Mutations in a minibinder against an archaeal pseudouridine synthase

The starting design was a 64-residue, three-helix minibinder set against the probable tRNA pseudouridine synthase D of Euryarchaeota. Nothing was assayed; all structures and effects on binding were predicted by a model.

Target sequence: MEIKKYPEDFQVEEVLEVKDGKYLIFKVKKINRDTLDVIHDIARKTGIPFGKFGYAGLKDRHAVTIQNFSVDRIYEETIKGLELKDVELSDFSKGQKIDIGDLVGNKFNILVRDIPENSRDTILSNIQKIEENSGFPNLFGEQRFGGNEEVGRLILKGEFKEAIEKLLLKDNLSEELTNLIKEKKYAEALELYPNLRNEKKILEYLSKSSDYAKAFIVLPPSVSSLFVHAYQSKIVNEAVLERIKEVPLDEPEMGDLVSMEKQGNYYRTQVTKSNLGRVKDGIKKGDINVIAPLIGYSSLIPKSLLGKISVELLEKDEITKESFRVKEAPFLASNGAYRNILGRYKDLSFSIEEDGARFKFFLYKGEYATVFLEYLTSSLS

Starting design: KTKKIYKEFRKKLENVENMSEEELDKLHDEMVEFYLKNNIKDEEMIELMEKYHKLYEKYMEKRQ

Structure prediction before any mutation:
Amino acid sequence: MEIKKYPEDFQVEEVLEVKDGKYLIFKVKKINRDTLDVIHDIARKTGIPFGKFGYAGLKDRHAVTIQNFSVDRIYEETIKGLELKDVELSDFSKGQKIDIGDLVGNKFNILVRDIPENSRDTILSNIQKIEENSGFPNLFGEQRFGGNEEVGRLILKGEFKEAIEKLLLKDNLSEELTNLIKEKKYAEALELYPNLRNEKKILEYLSKSSDYAKAFIVLPPSVSSLFVHAYQSKIVNEAVLERIKEVPLDEPEMGDLVSMEKQGNYYRTQVTKSNLGRVKDGIKKGDINVIAPLIGYSSLIPKSLLGKISVELLEKDEITKESFRVKEAPFLASNGAYRNILGRYKDLSFSIEEDGARFKFFLYKGEYATVFLEYLTSSLS
Amino acid sequence: KTKKIYKEFRKKLENVENMSEEELDKLHDEMVEFYLKNNIKDEEMIELMEKYHKLYEKYMEKRQ
Repeated sequence: MEIKKYPEDFQVEEVLEVKDGKYLIFKVKKINRDTLDVIHDIARKTGIPFGKFGYAGLKDRHAVTIQNFSVDRIYEETIKGLELKDVELSDFSKGQKIDIGDLVGNKFNILVRDIPENSRDTILSNIQKIEENSGFPNLFGEQRFGGNEEVGRLILKGEFKEAIEKLLLKDNLSEELTNLIKEKKYAEALELYPNLRNEKKILEYLSKSSDYAKAFIVLPPSVSSLFVHAYQSKIVNEAVLERIKEVPLDEPEMGDLVSMEKQGNYYRTQVTKSNLGRVKDGIKKGDINVIAPLIGYSSLIPKSLLGKISVELLEKDEITKESFRVKEAPFLASNGAYRNILGRYKDLSFSIEEDGARFKFFLYKGEYATVFLEYLTSSLS
Repeated sequence: KTKKIYKEFRKKLENVENMSEEELDKLHDEMVEFYLKNNIKDEEMIELMEKYHKLYEKYMEKRQ
């Protein structure tokens, strides 16, 4: 089975509620382009500063995507006259400035190629199982990992030399280069190292310093921030998968943390005997969500099976909440976050086509289409 | 001479939220290149790079 063989196989349309306001709102359809690069091209061609554009998030490059932008309405005629390669502008209206996170979710239209013949009944059975749980496990997608979680684990344990070596010792390095790095001959290693900019900066730093923790500062934050977050994401995924062996995904347990919205604000509370019935009803209605901590130094840990499993997973690695301060490299620290364990969807349909199965569905912000597809296509190989 | 470059980096850091991902990567590369080619014990340059990481994480946290 294959997704994203072509950009057209992965179509995403952002859903955003446009509120009354004075900004120009418009849609941008792009193919094979990064969101920020499109904004940069608009800014360059119009003279409008990049920061004047509002958007709710980033959309995949290898895809066809439609998303919303805002800009001061004084630029309306300039924007409407704009011509860009591989980009279409449309649906001009007026509304409030768009900020990060303002989307409701995304509509997906995804072709999954190379499915077995007669897959229809299996897909229908998978959908029934998903409906029985009111959704799917809201796991982080596989692209979040790829070794970043192991670097994150080593950082949190204070094993910075080992963390740096995990980054530097790529598969298929020559034996000579591997030995130079292990022997701390970083200046010599730098001369032989492949043309990988970030790793070469680390080697250059290490040729002048033995401070392995500080060496991470030469990595761009877009890279260095991913290590600890990937480890936290791994713990969430493992804890959720262990929890669903004992407790249904859509059922609260005493001591769980839940999130709810009241009058536009989000609140967290603990599940108790007195509120259990209301929490169960809220989960079924979609108003309340059981949450898992991405445990950081300030996290609230649920007093339930989910929290017990999460702490046990950390303890197995000899990591505590205080580890997330990363005292030797505080620029790597993480305060923590929370994630709904139940992934929700709307408007699911599928059809069997000559080239595969086409799935159409809506996912709320923060949910992964690739994770949902894994449950929809379960047992199809 | 080095004080001039620090002023230029500080000015660019004030403008981080207005930068594309390409511009952010370029700014990071410039700071790191200067840092590595001069004095890696330079506390002002270390402070600038740590400030950049903090600002970047602040804005990227909102994008998730």

The binder's second helix lay along target R197 to K208 and reached V218 to P220. Its third helix covered target I217, P221 and F331 and ended near I100, while the turn after its first helix approached target H40 and G51. This design served as the first lead.

Round 1. S20P/E50H/Y52N altered binder residues that rested on target H40, F331 and P221, respectively. With these mutations, binding was predicted to weaken greatly. The pose shifted: P20 found no steady partner, N52 only grazed P221, and binder H28 lost its packing on target V218 and L219, although H50 still met F331. Removing an aromatic ring from P221 or constraining the loop with proline may have contributed, but neither was tested alone.

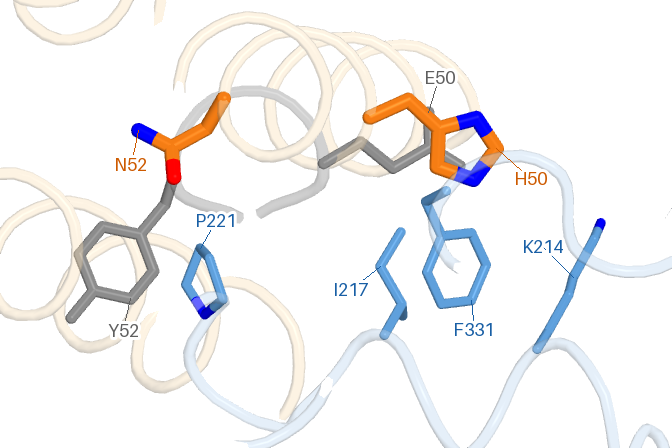
E50H and Y52N near target K214, I217, P221 and F331, with old side chains gray, new ones orange and target residues blue. Here and below, any dashes link polar atoms that lie close in one sampled model; only those that persist from model to model count as bonds in the text.

Round 2. M19R replaced a binder loop methionine that brushed target F50. The predicted consequence was preserved binding, and the lead stood. R19 made no steady contact, and the binder's N18 and R63 came away from packing on target G51 and L36. An exposed arginine is easily solvated, which may explain the tolerance.

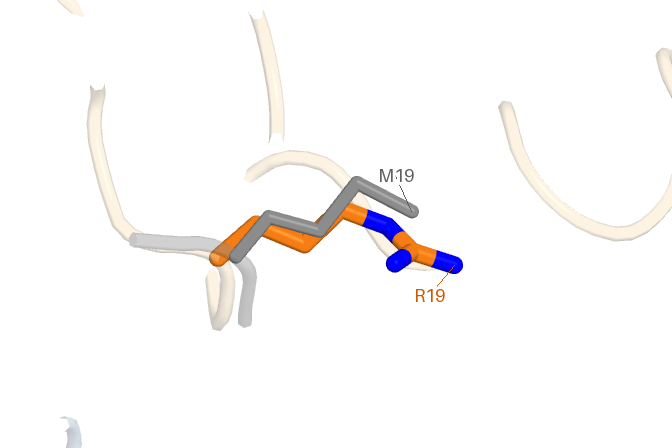
M19R, with the old binder laid onto the new pose and no target residue close enough to draw.

Round 3. H28R/Y35H/H53G changed a binder tyrosine lying on target Y205 and two histidines. H28 hydrogen-bonded to the backbone of target V218 and L219; H53 bonded to that of L219 and lay against I217, P221 and F331. The modelled hold on the target became far looser, and the variant could not be placed reliably. Glycine removes the side chain and destabilizes helices, while arginine is a poor copy of a compact ring, but the blame could not be apportioned.

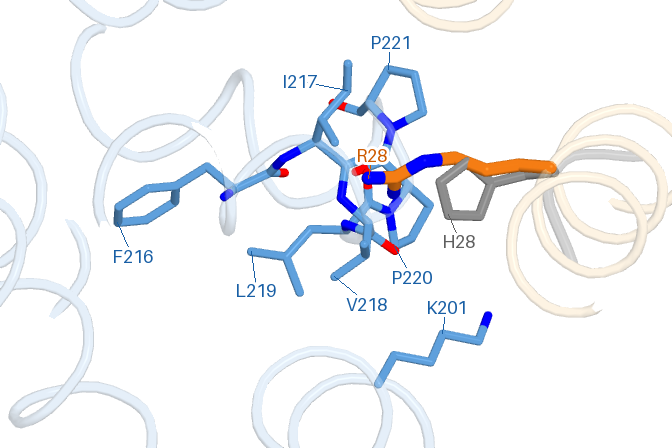
H28R beside target K201 and F216 to P221, with the variant laid onto the earlier design's pose.

Round 4. L36F/E50R/H53Y involved binder L36, which lay on target K201, E204 and Y205 with a backbone hydrogen bond to K208, along with E50, on F331, and H53. Once these were introduced, binding was expected to fall sharply. F36 met target Y205 and V218 but lost the K208 bond, and R50 had no steady partner. Y53 kept the bond to L219 and the packing on P221 and F331, but not on I217. The bulkier F36, or a positive charge near target K214, may have disturbed the fit.

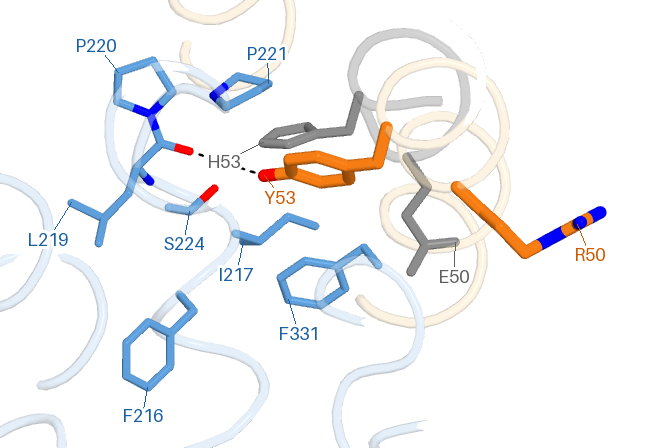
H53Y and E50R near target F216, I217, L219 to P221, S224 and F331.

Round 5. M19L returned to the binder methionine at the edge of target F50. The computed result was weakened binding. L19 made no steady contact, and packing on the target by binder N18, K62 and R63 diminished, although binder E22 reached F50. Since arginine had been tolerated here with similar losses, the contacts did not explain the decline.

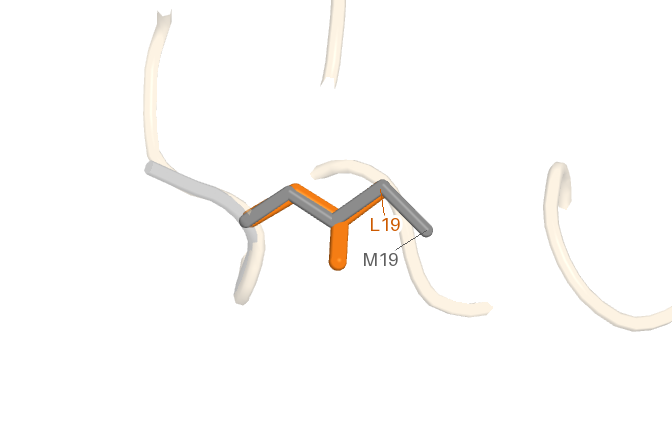
M19L, with the old binder laid onto the new pose and no target residue within drawing range.

Round 6. R63Y replaced a binder arginine that touched target L36, Y55 and I100 and hydrogen-bonded to Y55. The predicted hold was neither tighter nor looser, so the mutation was not retained. Y63 merely skimmed I100, while binder D25 gained a hydrogen bond to target S222. The arginine's bond to Y55 therefore seemed dispensable, at least in this design.

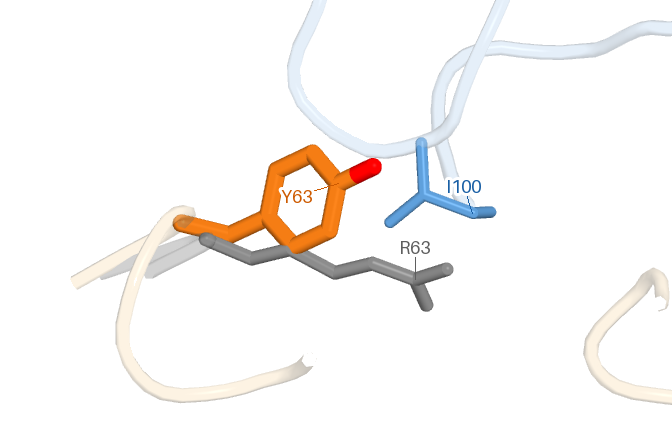
R63Y beside target I100, with the old binder laid onto the new pose.

Round 7. N18D/I46L/H53Y combined mutations at binder N18, hydrogen-bonded to the backbone of target G51; I46, which had no steady contact; and H53, on I217, P221 and F331. With all three in place, binding was predicted to improve, and the variant became the current lead. D18 only grazed target F50 and G51, but L46 now lay on K214 and I217. Y53 kept the histidine's packing, hydrogen-bonded to the backbone of both F216 and L219, and reached S224 with a further bond. A longer aromatic side chain with a polar tip plausibly suited this mix of nonpolar surface and exposed backbone. However, H53Y had also featured in round 4, so its value may have depended on its companions, and no mutation could be credited alone.

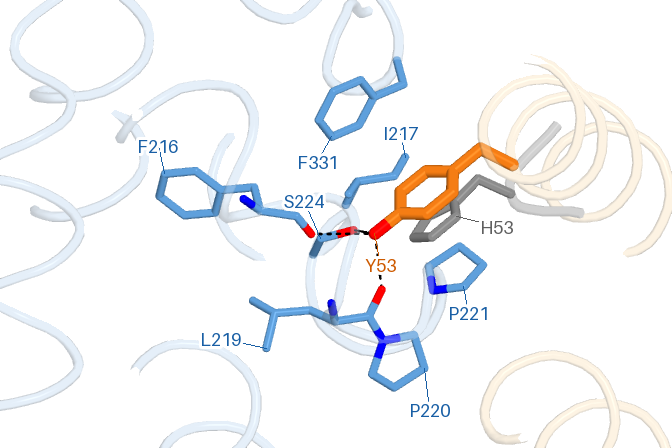
H53Y among target F216, I217, L219 to P221, S224 and F331.

Round 8. R63L removed the binder arginine, which in the current lead touched target F50 and I100 and bonded to Y55. The expected consequence was weaker binding. L63 retained only I100, and binder L46 lost target K214. Tyrosine had given up the Y55 bond without penalty in the earlier lead, so that loss was an insufficient explanation; a larger or more polar side chain may suit this edge.

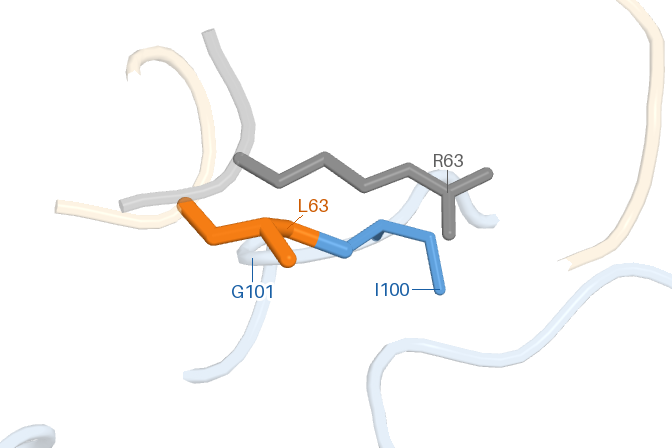
R63L beside target I100 and G101.

Round 9. L36N/M49D/R63Q altered binder L36, on target E204 and Y205; M49, on I217; and R63, near Y55 and I100. The computed hold was much looser, and no dependable pose emerged. Two hydrophobic contact residues had become short and polar, and burying aspartate against I217 would probably be costly, though the mutations were not separated.

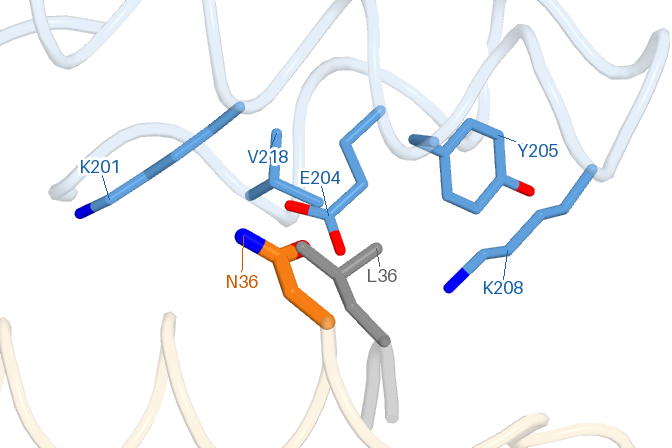
L36N near target K201, E204, Y205, K208 and V218, with the variant laid onto the earlier design's pose.

Round 10. I40A shortened a binder loop residue that lay against target Y205, K208 and S209. On this substitution, binding was predicted to strengthen, and the variant became the current lead. A40 touched only Y205, while elsewhere binder E22 settled on target H40 and binder D25 hydrogen-bonded to S222. The branched isoleucine may have crowded the loop against the target helix, so that trimming it let the binder sit better.

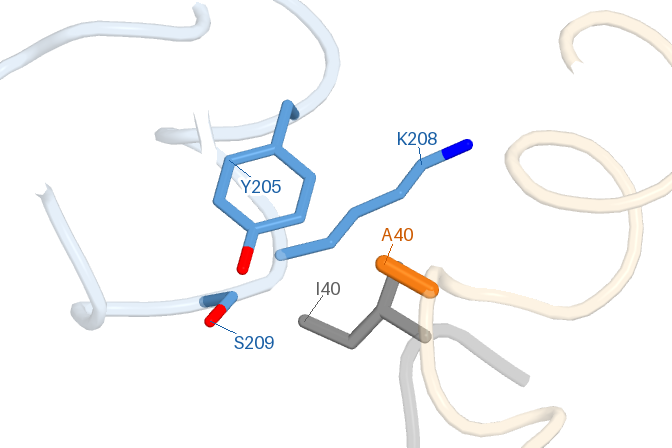
I40A beside target Y205, K208 and S209.

Round 11. L36I/E57F/K58E changed binder L36, still on target E204 and Y205; E57, which skirted A333 and N335; and K58, which had no steady partner. The modelled consequence was preserved binding, leaving the lead unchanged. I36 packed against target E204, Y205 and K208, F57 reached P221 and S225, and E58 stayed free. The pose shifted, however, and binder E22 and D25 lost their hydrogen bonds to the target. Gains and losses may have cancelled, with isoleucine apparently an adequate substitute for leucine.

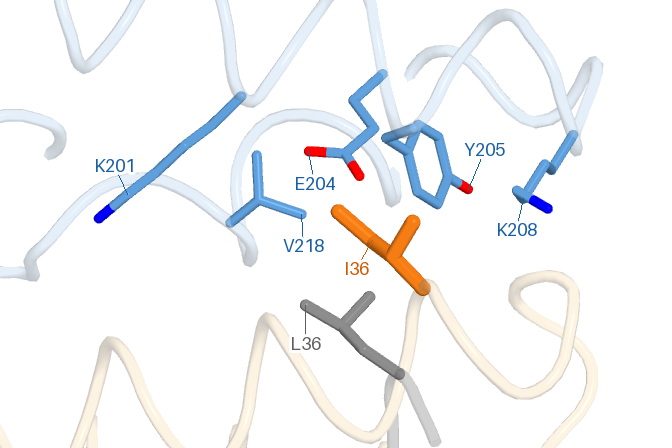
L36I near target K201, E204, Y205, K208 and V218.

Round 12. E22Q/L36E/E50K targeted binder E22, hydrogen-bonded to target H40; L36, on E204 and Y205; and E50, now in a salt bridge with K214. The predicted hold was far looser, with no trustworthy placement of the binder. E36 would put an acid beside target E204, and K50 would turn an attraction to K214 into repulsion. Either could account for the result, and E22Q could not be excluded.

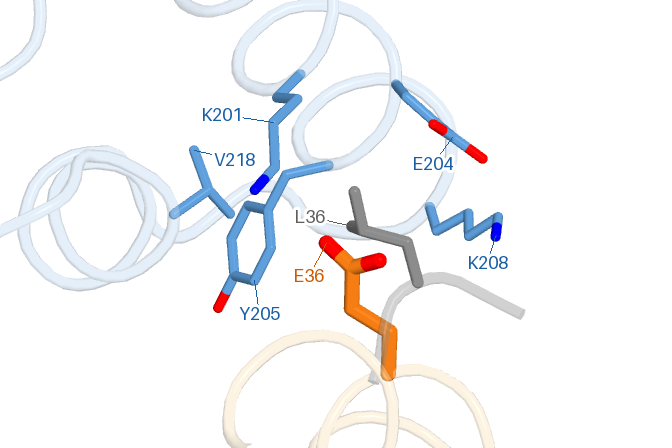
L36E near target K201, E204, Y205, K208 and V218.

Round 13. E61D shortened a binder glutamate that just reached target N335. Binding was expected to stay about the same with this mutation, and it was not kept. D61 had no steady contact, and binder D25 lost its bond to target S222, suggesting that neither interaction contributed much.

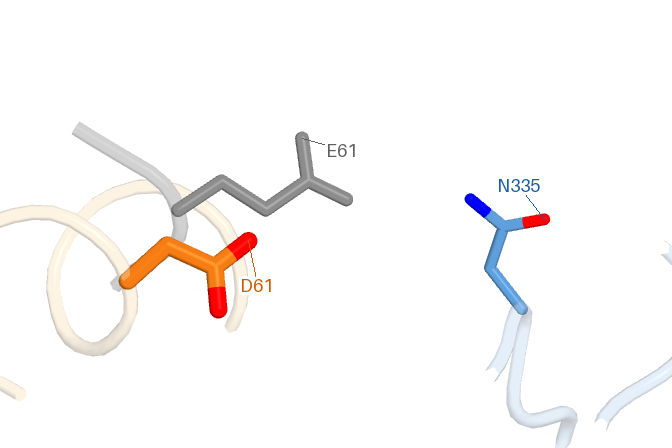
E61D near target N335.

Round 14. Y53K replaced the binder tyrosine that lay among target I217, P221, S224 and F331 and bonded to F216, L219 and S224. The predicted consequence was greatly weakened binding. K53 still touched P221 and F331 and bonded to the F331 backbone, but the tyrosine's hydrogen bonds were gone. The pose shifted, bringing binder E22 near the like charge of target D37. This single mutation isolated the position's importance: a flexible, charged chain probably could not fill the space occupied by a ring.

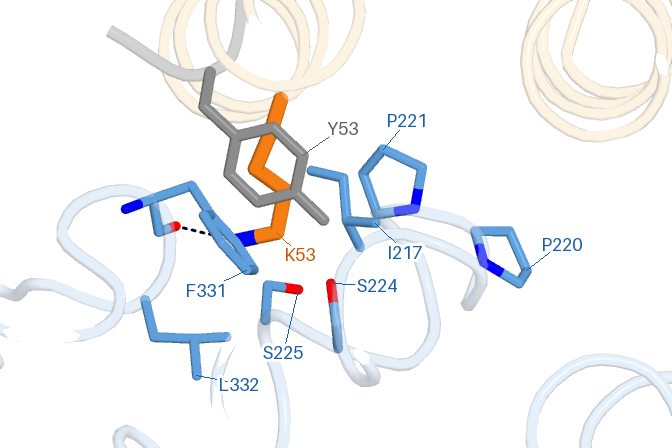
Y53K among target I217, P220, P221, S224, S225, F331 and L332.

Round 15. K3Q/V16F/N39D changed binder K3 and V16, neither steadily touching the target, and N39, which brushed target K208. The computed hold was essentially unaltered, and the lead stood. Q3 and F16 remained off the interface, while D39 was apparently too marginal a neighbour of K208 to profit from its opposite charge.

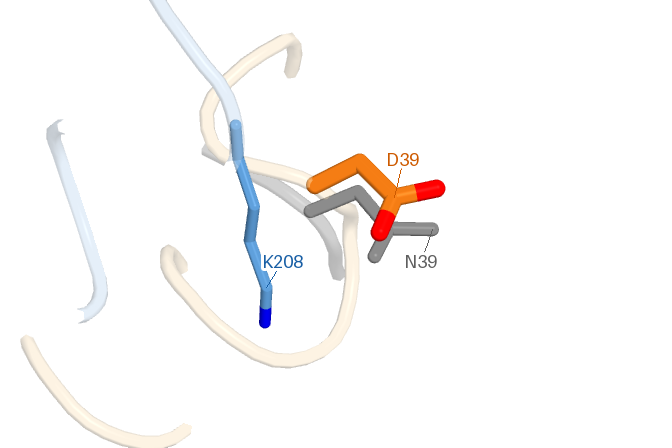
N39D beside target K208.

The best design was that of round 10, carrying N18D/I40A/I46L/H53Y. It had a confidently modelled interface and was predicted to bind better than the starting design.

Final design: KTKKIYKEFRKKLENVEDMSEEELDKLHDEMVEFYLKNNAKDEEMLELMEKYYKLYEKYMEKRQ

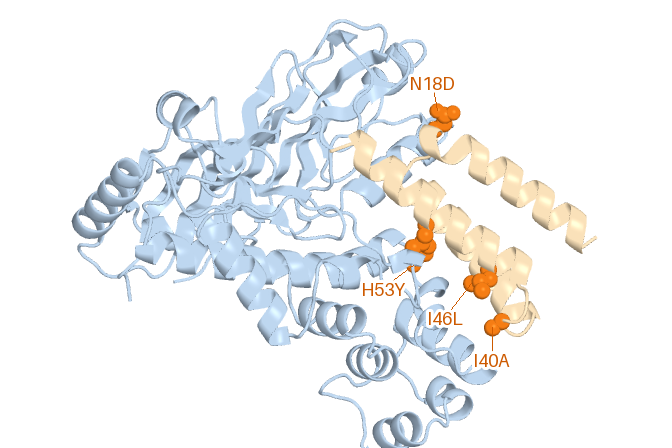
The final complex, with the target pale blue, the binder pale orange and side chains differing from the start as orange spheres.

For this target, the predictions favored a binder centered on the stretch from F216 to S224 and the adjacent F331. Binder position 53 called for a ring able to hydrogen-bond to the target backbone, tyrosine in the best design, with lysine strongly disfavored. Around it, binder H28 bonded to the same stretch, L46 and M49 covered target I217, and Y52 and Y56 covered P221. Along the neighbouring target helix, the predictions favored leucine or isoleucine at binder position 36, beside Y35, and a small residue at 40. Binder acids D29 and E50 matched target R197, K201 and K214. Polar or aromatic replacements at binder position 36, aspartate at 49 and basic residues at 50 appeared best avoided, although each was tested only in combination. At the margins, leucine was disfavored at binder positions 19 and 63, and the mutations tried at 3, 16, 39 and 61 offered no predicted gain.